Shaping a minibinder for a MarR family regulator

A protein surface that mixes oily side chains, charges and exposed backbone poses a chemical problem: a partner must cover the nonpolar parts while compensating any polar group it takes away from water. Here that surface belongs to a MarR family transcriptional regulator from Alphaproteobacteria, and the partner is an 84-residue minibinder. All structures and binding outcomes below are computed, and none is measured.

Target sequence: MHMLGRLRAKHFYTPVMADRAMDVMLSLFVGELQSSPVSDTALAVGNMLSPEEATAVIDRLVQAGLVAVSGEEPERRTVGLTPLGSARMRSYVSDYPDV

Starting binder: MKNEEKREKKKENLKLLIKLMKIRPKEYVKVFDEGLEEAKNGGNSEDKIEIIIEMFKYLIKFLIKIEKLMIAILSFVRELIKAQ

Co-folded model of the target and the binder:
């Protein structure tokens, strides 16, 4: 079911926000829990995204108010969750159907 | 005072990381099983090959994320032991 949906998106669709966005949000959440800054380059490499794909996902998350980018140097900027983004991720983990 | 608060926050974060470690394999198995079913029922052999390649990419991505979670959990455990 999910795999078929992703195959169709590859051929005829723009990427589904939930697919790549969730992967990026999870990476940022782990970084937040470790108090470890995450760069946009580390997000791209860790999620097997091209630089262009990572930028597009990050930009969409910034526009949604879930992610903030800081730093002065291009390609070395730090990406983090906003308070809203952090709350959303905590709810996701807490509300996930049990073990 | 501040150290006590920081320690309690680390314990809370450790609990969240452990729950993530339980969640991620379940999500992976679900997606992997669905991908196998698609490959069995897929159309021509080119579509089947593409599905298998995407499943392999997904497996690699999953392994990387699990490694990061394991490292994060071990780091928090080490810090909690040191603080004793």
């Amino acid at each position: 079911m999910h795999m078929l949906g992703r195959l169709r998106a590859k051929h005829f669709y723009t990427p589904v926000m939930a697919d790549r966005a969730m992967d990026v949000m999870l990476s940022l959440f782990v970084g937040e829990l470790q108090s470890s800054p995450v760069s946009d380059t580390a997000l791209a490499v860790g999620n097997m995204l091209s630089p262009e794909e990572a930028t597009a996902v990050i930009d969409r998350l910034v526009q949604a108010g879930l992610v903030a980018v800081s730093g002065e140097e291009p390609e070395r900027r730090t990406v983090g969750l906003t308070p809203l983004g952090s709350a959303r991720m905590r709810s996701y983990v807490s509300d996930y159907p049990d073990v | 005072m501040k150290n006590e608060e920081k320690r309690e926050k680390k314990k809370e974060n450790l609990k969240l990381l452990i729950k993530l470690m339980k969640i991620r394999p379940k999500e992976y198995v679900k997606v992997f099983d669905e991908g196998l079913e698609e490959a069995k029922n897929g159309g021509n052999s080119e579509d089947k090959i593409e599905i298998i390649i995407e499943m392999f990419k997904y497996l690699i991505k999953f392994l990387i994320k699990i490694e990061k979670l394991m490292i994060a959990i071990l780091s928090f455990v080490r810090e909690l032991i040191k603080a004793q």

Each candidate makes one mutation in the parent, the best binder so far.

Candidate 1. K to E at position 65 changes a helix 2 lysine that hydrogen-bonds to target S27, N47 and the D23 backbone. The variant is predicted to bind far better and becomes the parent. E65 loses those bonds and sits near the like-charged D23, so local chemistry does not explain the gain. New contacts from binder I23 and R24 to target Y92 may contribute.

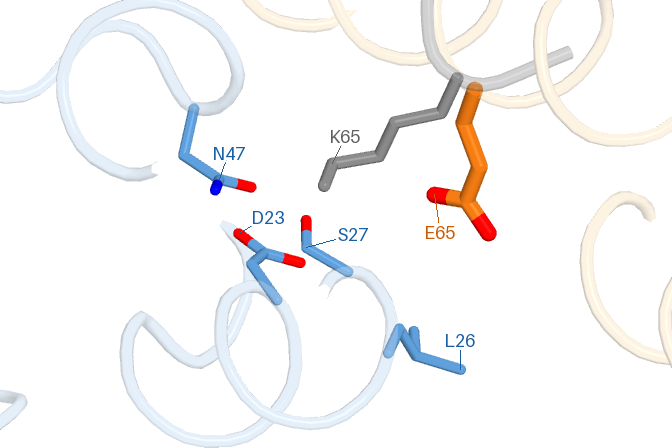
K to E at position 65, with the old side chain gray, the new one orange, and target D23, L26, S27 and N47 blue. These views use one predicted model apiece and draw its polar contacts as dashes; the text goes by what most predictions agree on, which may be fewer bonds.

Candidate 2. I to R at position 64 replaces a helix 2 residue that grazes target G46. Binding should persist about unchanged, and the parent stays. The pose shifts, and R64 reaches target M48 and the V45 backbone without evident benefit.

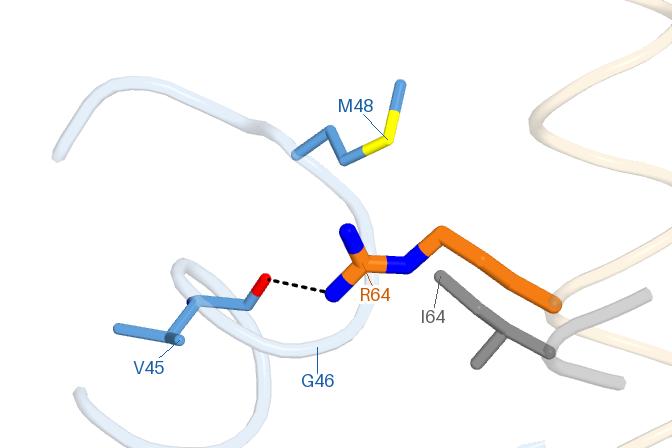
I to R at position 64, with target V45, G46 and M48.

Candidate 3. K to Y at position 19 alters a helix 1 lysine resting against target V93. The binder is expected to bind less tightly, so lysine stays. Y19 still touches V93, but the pose shifts and binder I23 loses that contact, suggesting that the ring fits awkwardly.

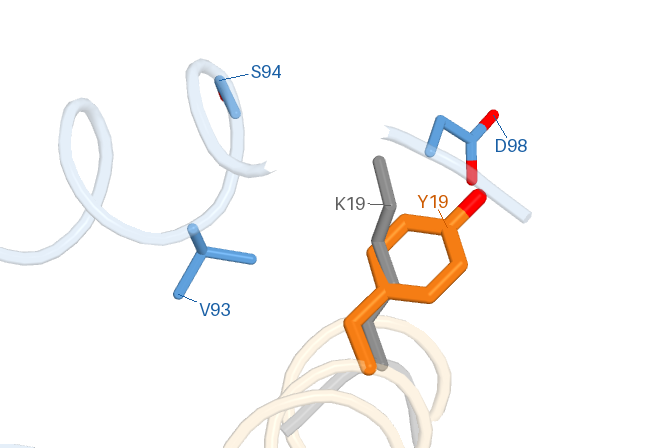
K to Y at position 19, with target V93, S94 and D98.

Candidate 4. K to R at position 61, in helix 2, changes the salt-bridge partner of target D23. Predicted binding is improved, and the mutation is kept. Although near target R20, R61 retains the bridge and hydrogen-bonds to the target's V16 backbone. In the shifted pose, binder K68 bonds to target S27 and N47. Arginine's broader spread of hydrogen-bond donors may support this arrangement.

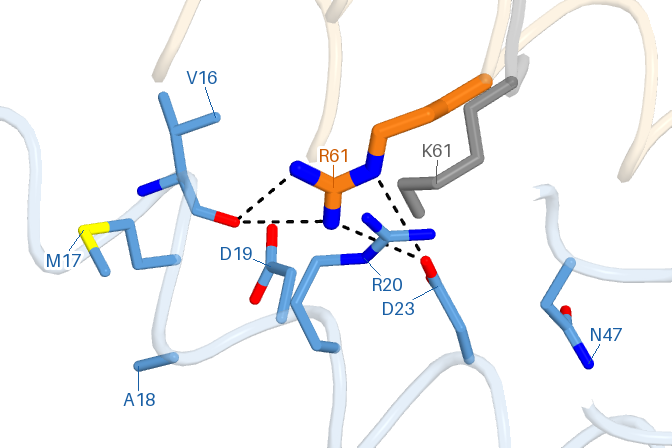
K to R at position 61, with target V16, R20, D23 and N47.

Candidate 5. R to Q at position 61 puts a neutral amide where arginine meets target D23 and V16. Modelled recognition is poorer than in the parent, so arginine remains. Q61 trades those contacts for a hydrogen bond to target N47, which binder K68 loses. Reduced reach or lost charge could be responsible.

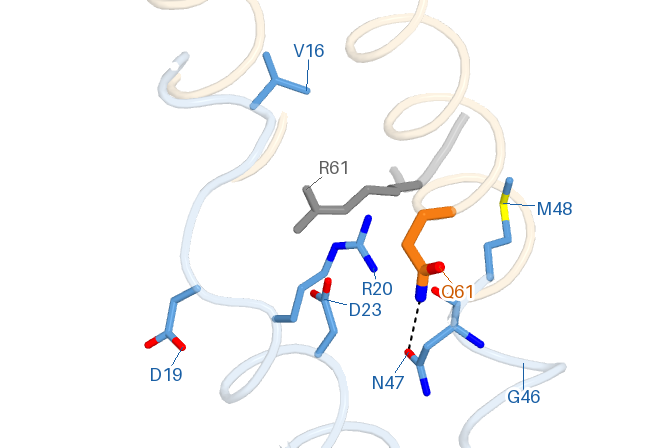
R to Q at position 61, with target V16, R20, D23 and N47.

Candidate 6. F to Y at position 76 adds a hydroxyl to a helix 2 ring lying against target L33 and Q34. The variant is predicted to bind worse and is dropped. Y76 hydrogen-bonds to the L33 backbone but leaves Q34, and the new bond may not repay the lost packing.

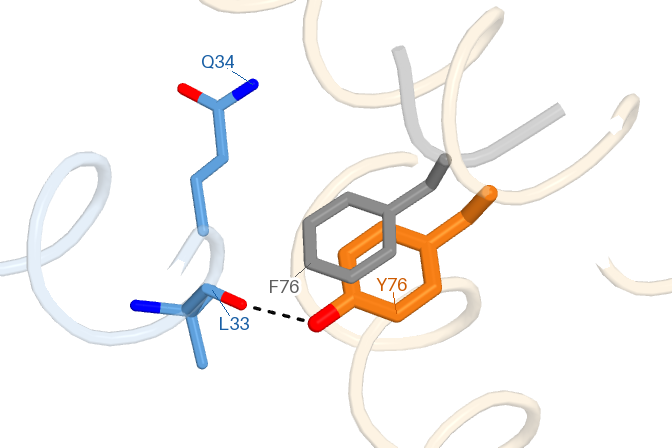
F to Y at position 76, with target L33 and Q34.

Candidate 7. N to L at position 44 changes a loop residue with no lasting target contact. Binding should weaken greatly, so asparagine stays. No reliable bound arrangement emerges. Asparagine often supports turns, so leucine may disturb the link between the binder's helices.

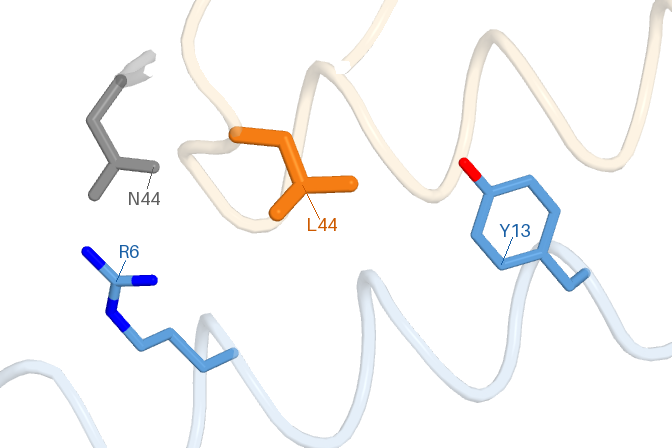
N to L at position 44, overlaid on the parent's pose, with target R6 and Y13.

Candidate 8. E to H at position 38 replaces a helix 1 residue that brushes target Y13. The binder is expected to bind about as tightly, and the parent stands. H38 lies against target F12 and bonds to its backbone, while binder Y58 and R61 move from target V16 to M17, apparently an even exchange overall.

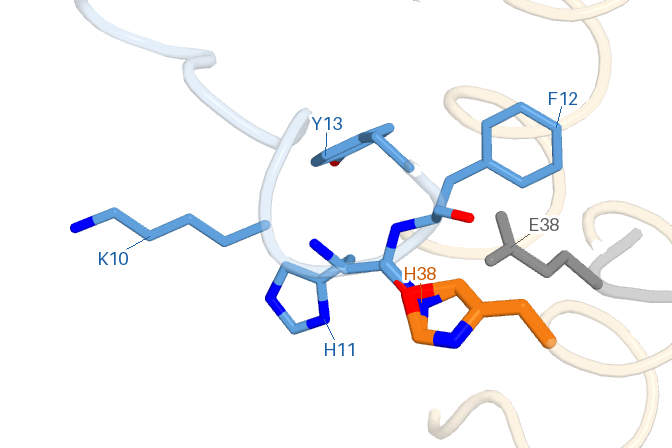
E to H at position 38, with target F12 and Y13.

Candidate 9. E to D at position 27 shortens a helix 1 side chain that leans on and hydrogen-bonds to target Y96. Predicted binding is severely impaired, and glutamate stays. D27 keeps both interactions and adds a bond to target Y92. However, binder R61 and K68 lose their bonds to target V16 and N47, respectively. The shorter reach may strain the wider interface, though the contacts hardly explain so large a loss.

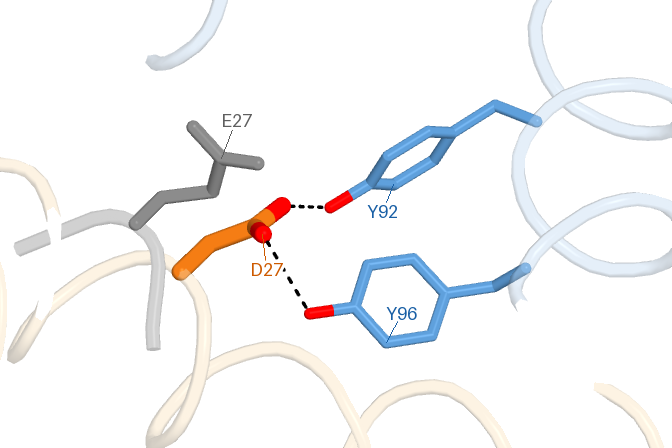
E to D at position 27, with target Y92 and Y96.

Candidate 10. Y to N at position 58 removes a helix 2 tyrosine that touches target V16 and hydrogen-bonds to target D19. Computed recognition improves, making this the parent. N58 bonds to target R20. Binder R61 gives up its V16 bond and D23 salt bridge for the backbone of target N47 and M48. The smaller residue may let its neighbor settle more favorably.

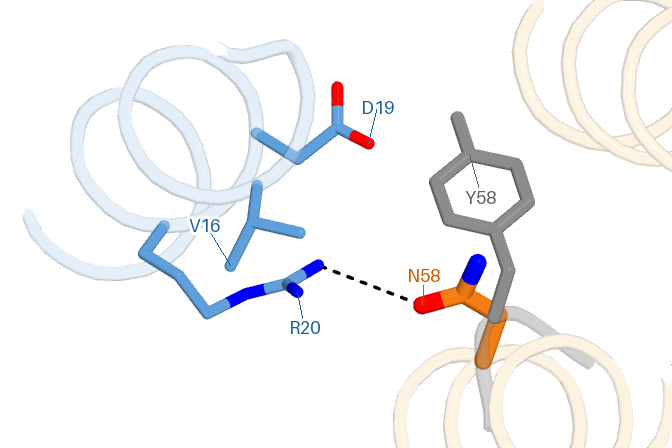
Y to N at position 58, with target V16, D19 and R20.

Candidate 11. K to R at position 19 keeps the charge on the side chain lying against target V93. The variant is predicted to bind better and is carried forward. R19 hydrogen-bonds to the backbone of target V93, S94, Y96 and V99, while binder K22 and K26 gain contacts with target V99 and D98, respectively. Arginine's guanidinium group likely gathers the carbonyls exposed where the target's last helix ends more fully than lysine or tyrosine can.

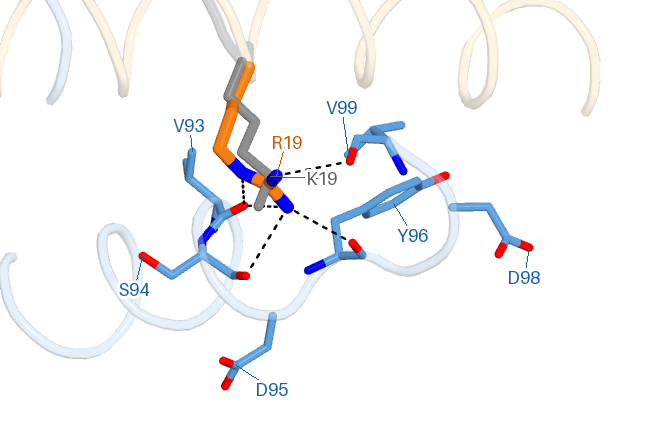
K to R at position 19, with target V93, S94, Y96 and V99.

Candidate 12. R to F at position 19 puts a ring where arginine meets the target's C-terminal backbone. Binding should weaken sharply, so the parent is retained. The variant cannot be placed reliably on the target. Phenylalanine's side chain donates no hydrogen bonds and, like tyrosine, seems a poor substitute for a flexible cation.

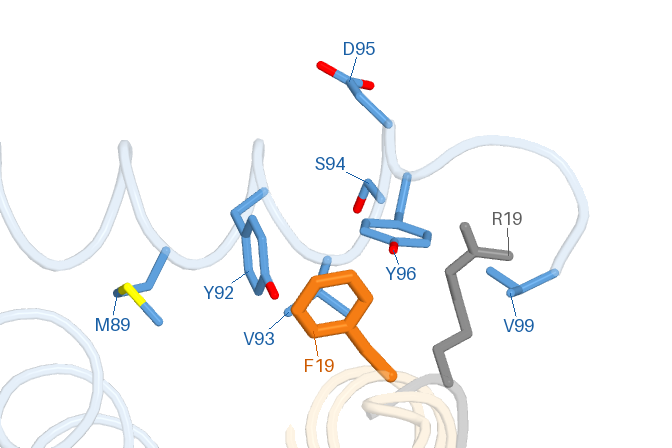
R to F at position 19, overlaid on the parent's pose, with target V93, S94, Y96 and V99.

Candidate 13. E to I at position 34 replaces a helix 1 glutamate resting on target P15. The binder is expected to bind far less tightly, and the mutation is discarded. No dependable pose is available to show why, but a branched, oily residue may be ill suited to this spot.

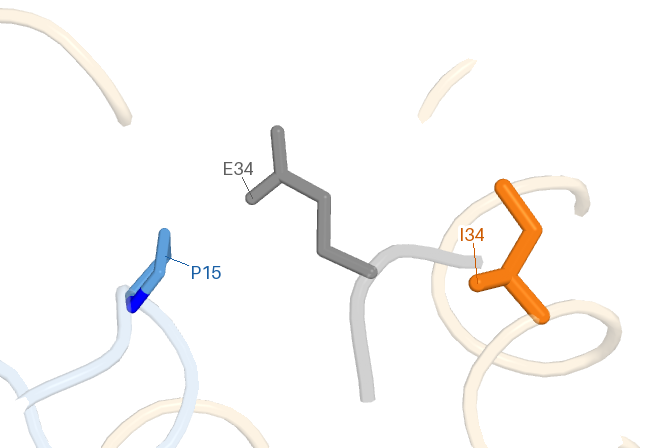
E to I at position 34, overlaid on the parent's pose, with target P15.

Candidate 14. E to M at position 54 changes a helix 2 residue touching target V16 and M17. Predicted binding is essentially unchanged, and the parent stays. M54 touches only M17, which binder E50 now leaves. The charge at position 54 appears dispensable.

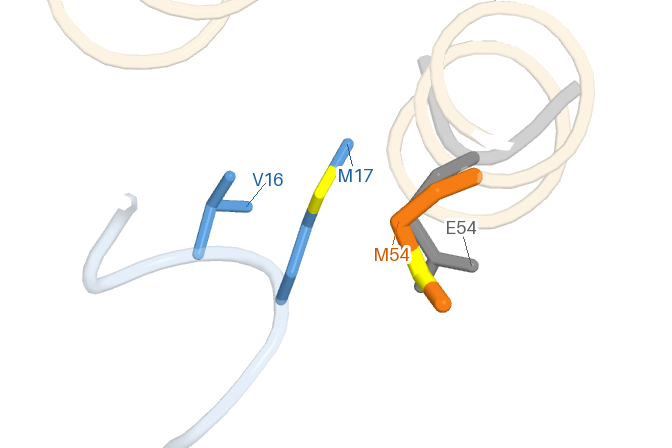
E to M at position 54, with target V16 and M17.

Candidate 15. S to G at position 45 removes a side chain at the start of helix 2 that has no persistent target contact. Modelled recognition roughly equals that of the parent, which is kept. G45 also makes no steady contact, and the helix end seems to tolerate its flexibility.

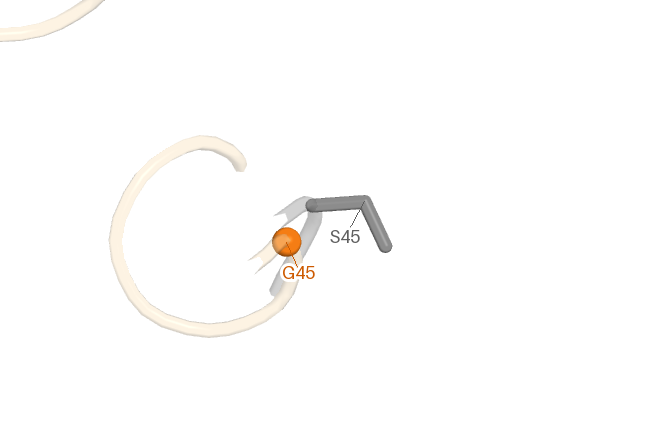
S to G at position 45, with no target residue near enough to draw.

Candidate 16. E to D at position 46 shortens a helix 2 residue with no regular target partner. The variant is predicted to bind about equally and is not adopted. D46 likewise has no partner, so its length presumably matters little.

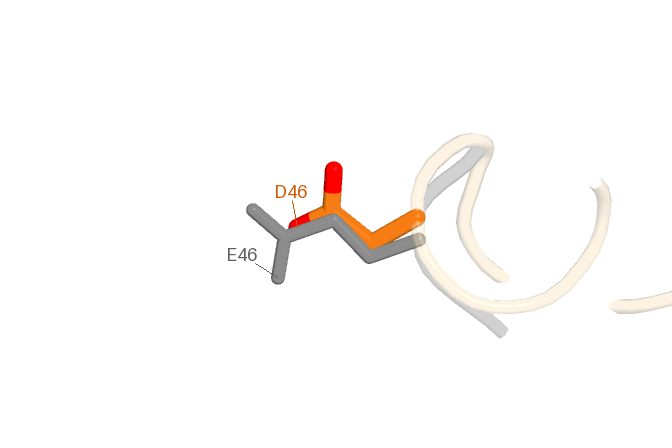
E to D at position 46, with no target residue near enough to draw.

Candidate 17. I to L at position 64 moves the branch in the side chain skimming target G46. Binding should remain much the same, and isoleucine stays. L64 meets target M48, as arginine does here, suggesting that this extra contact adds little.

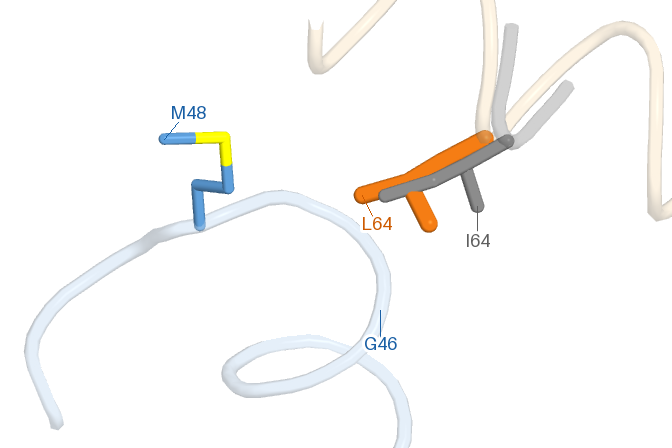
I to L at position 64, with target G46 and M48.

Candidate 18. L to F at position 69 enlarges a helix 2 residue that just reaches target V30. The binder is expected to bind about as tightly, so the parent stands. F69 settles against V30 and binder K68 bonds to target S27, but these additions bring no clear gain.

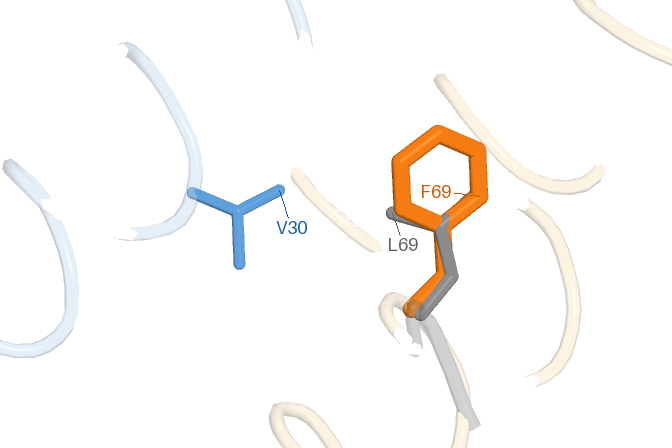
L to F at position 69, with target V30.

The best design overall is candidate 11, predicted to bind far better than the start. It combines K to E at position 65, K to R at position 61, Y to N at position 58 and K to R at position 19.

Final binder: MKNEEKREKKKENLKLLIRLMKIRPKEYVKVFDEGLEEAKNGGNSEDKIEIIIEMFKNLIRFLIEIEKLMIAILSFVRELIKAQ

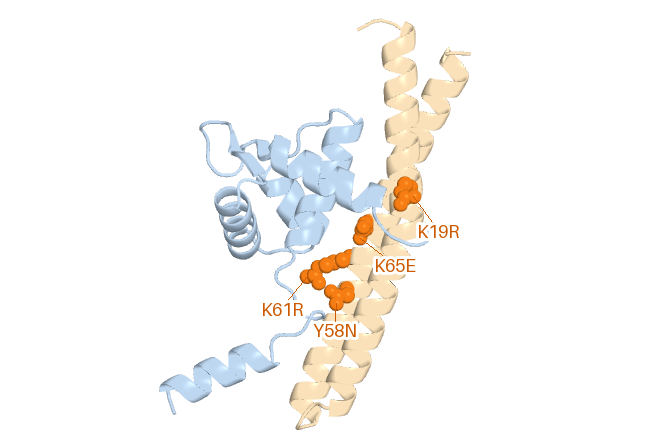
The final complex, with the target pale blue, the binder pale orange and the side chains that differ from the start as orange spheres.

The predictions favor a nonpolar contact surface bordered by well-placed hydrogen bonds. Binder L16, L17, L20 and I23 together cover target F29, L33 and V93, while binder F76 lies against target L33 and Q34. Arginine is preferred at binder positions 19 and 61, where it reaches target backbone. A small amide suits position 58, beside target R20, and position 27 favors glutamate's full length, against target Y96. Glutamate is also predicted to outperform lysine at position 65, despite the nearby target D23.

The predictions argue against aromatic rings at binder position 19, aspartate at 27, glutamine at 61, tyrosine at 76, and branched hydrophobic replacements for E34 or the loop residue N44. The mutations tried at 38, 45, 46, 54, 64 and 69 make little computed difference, even where they add contacts.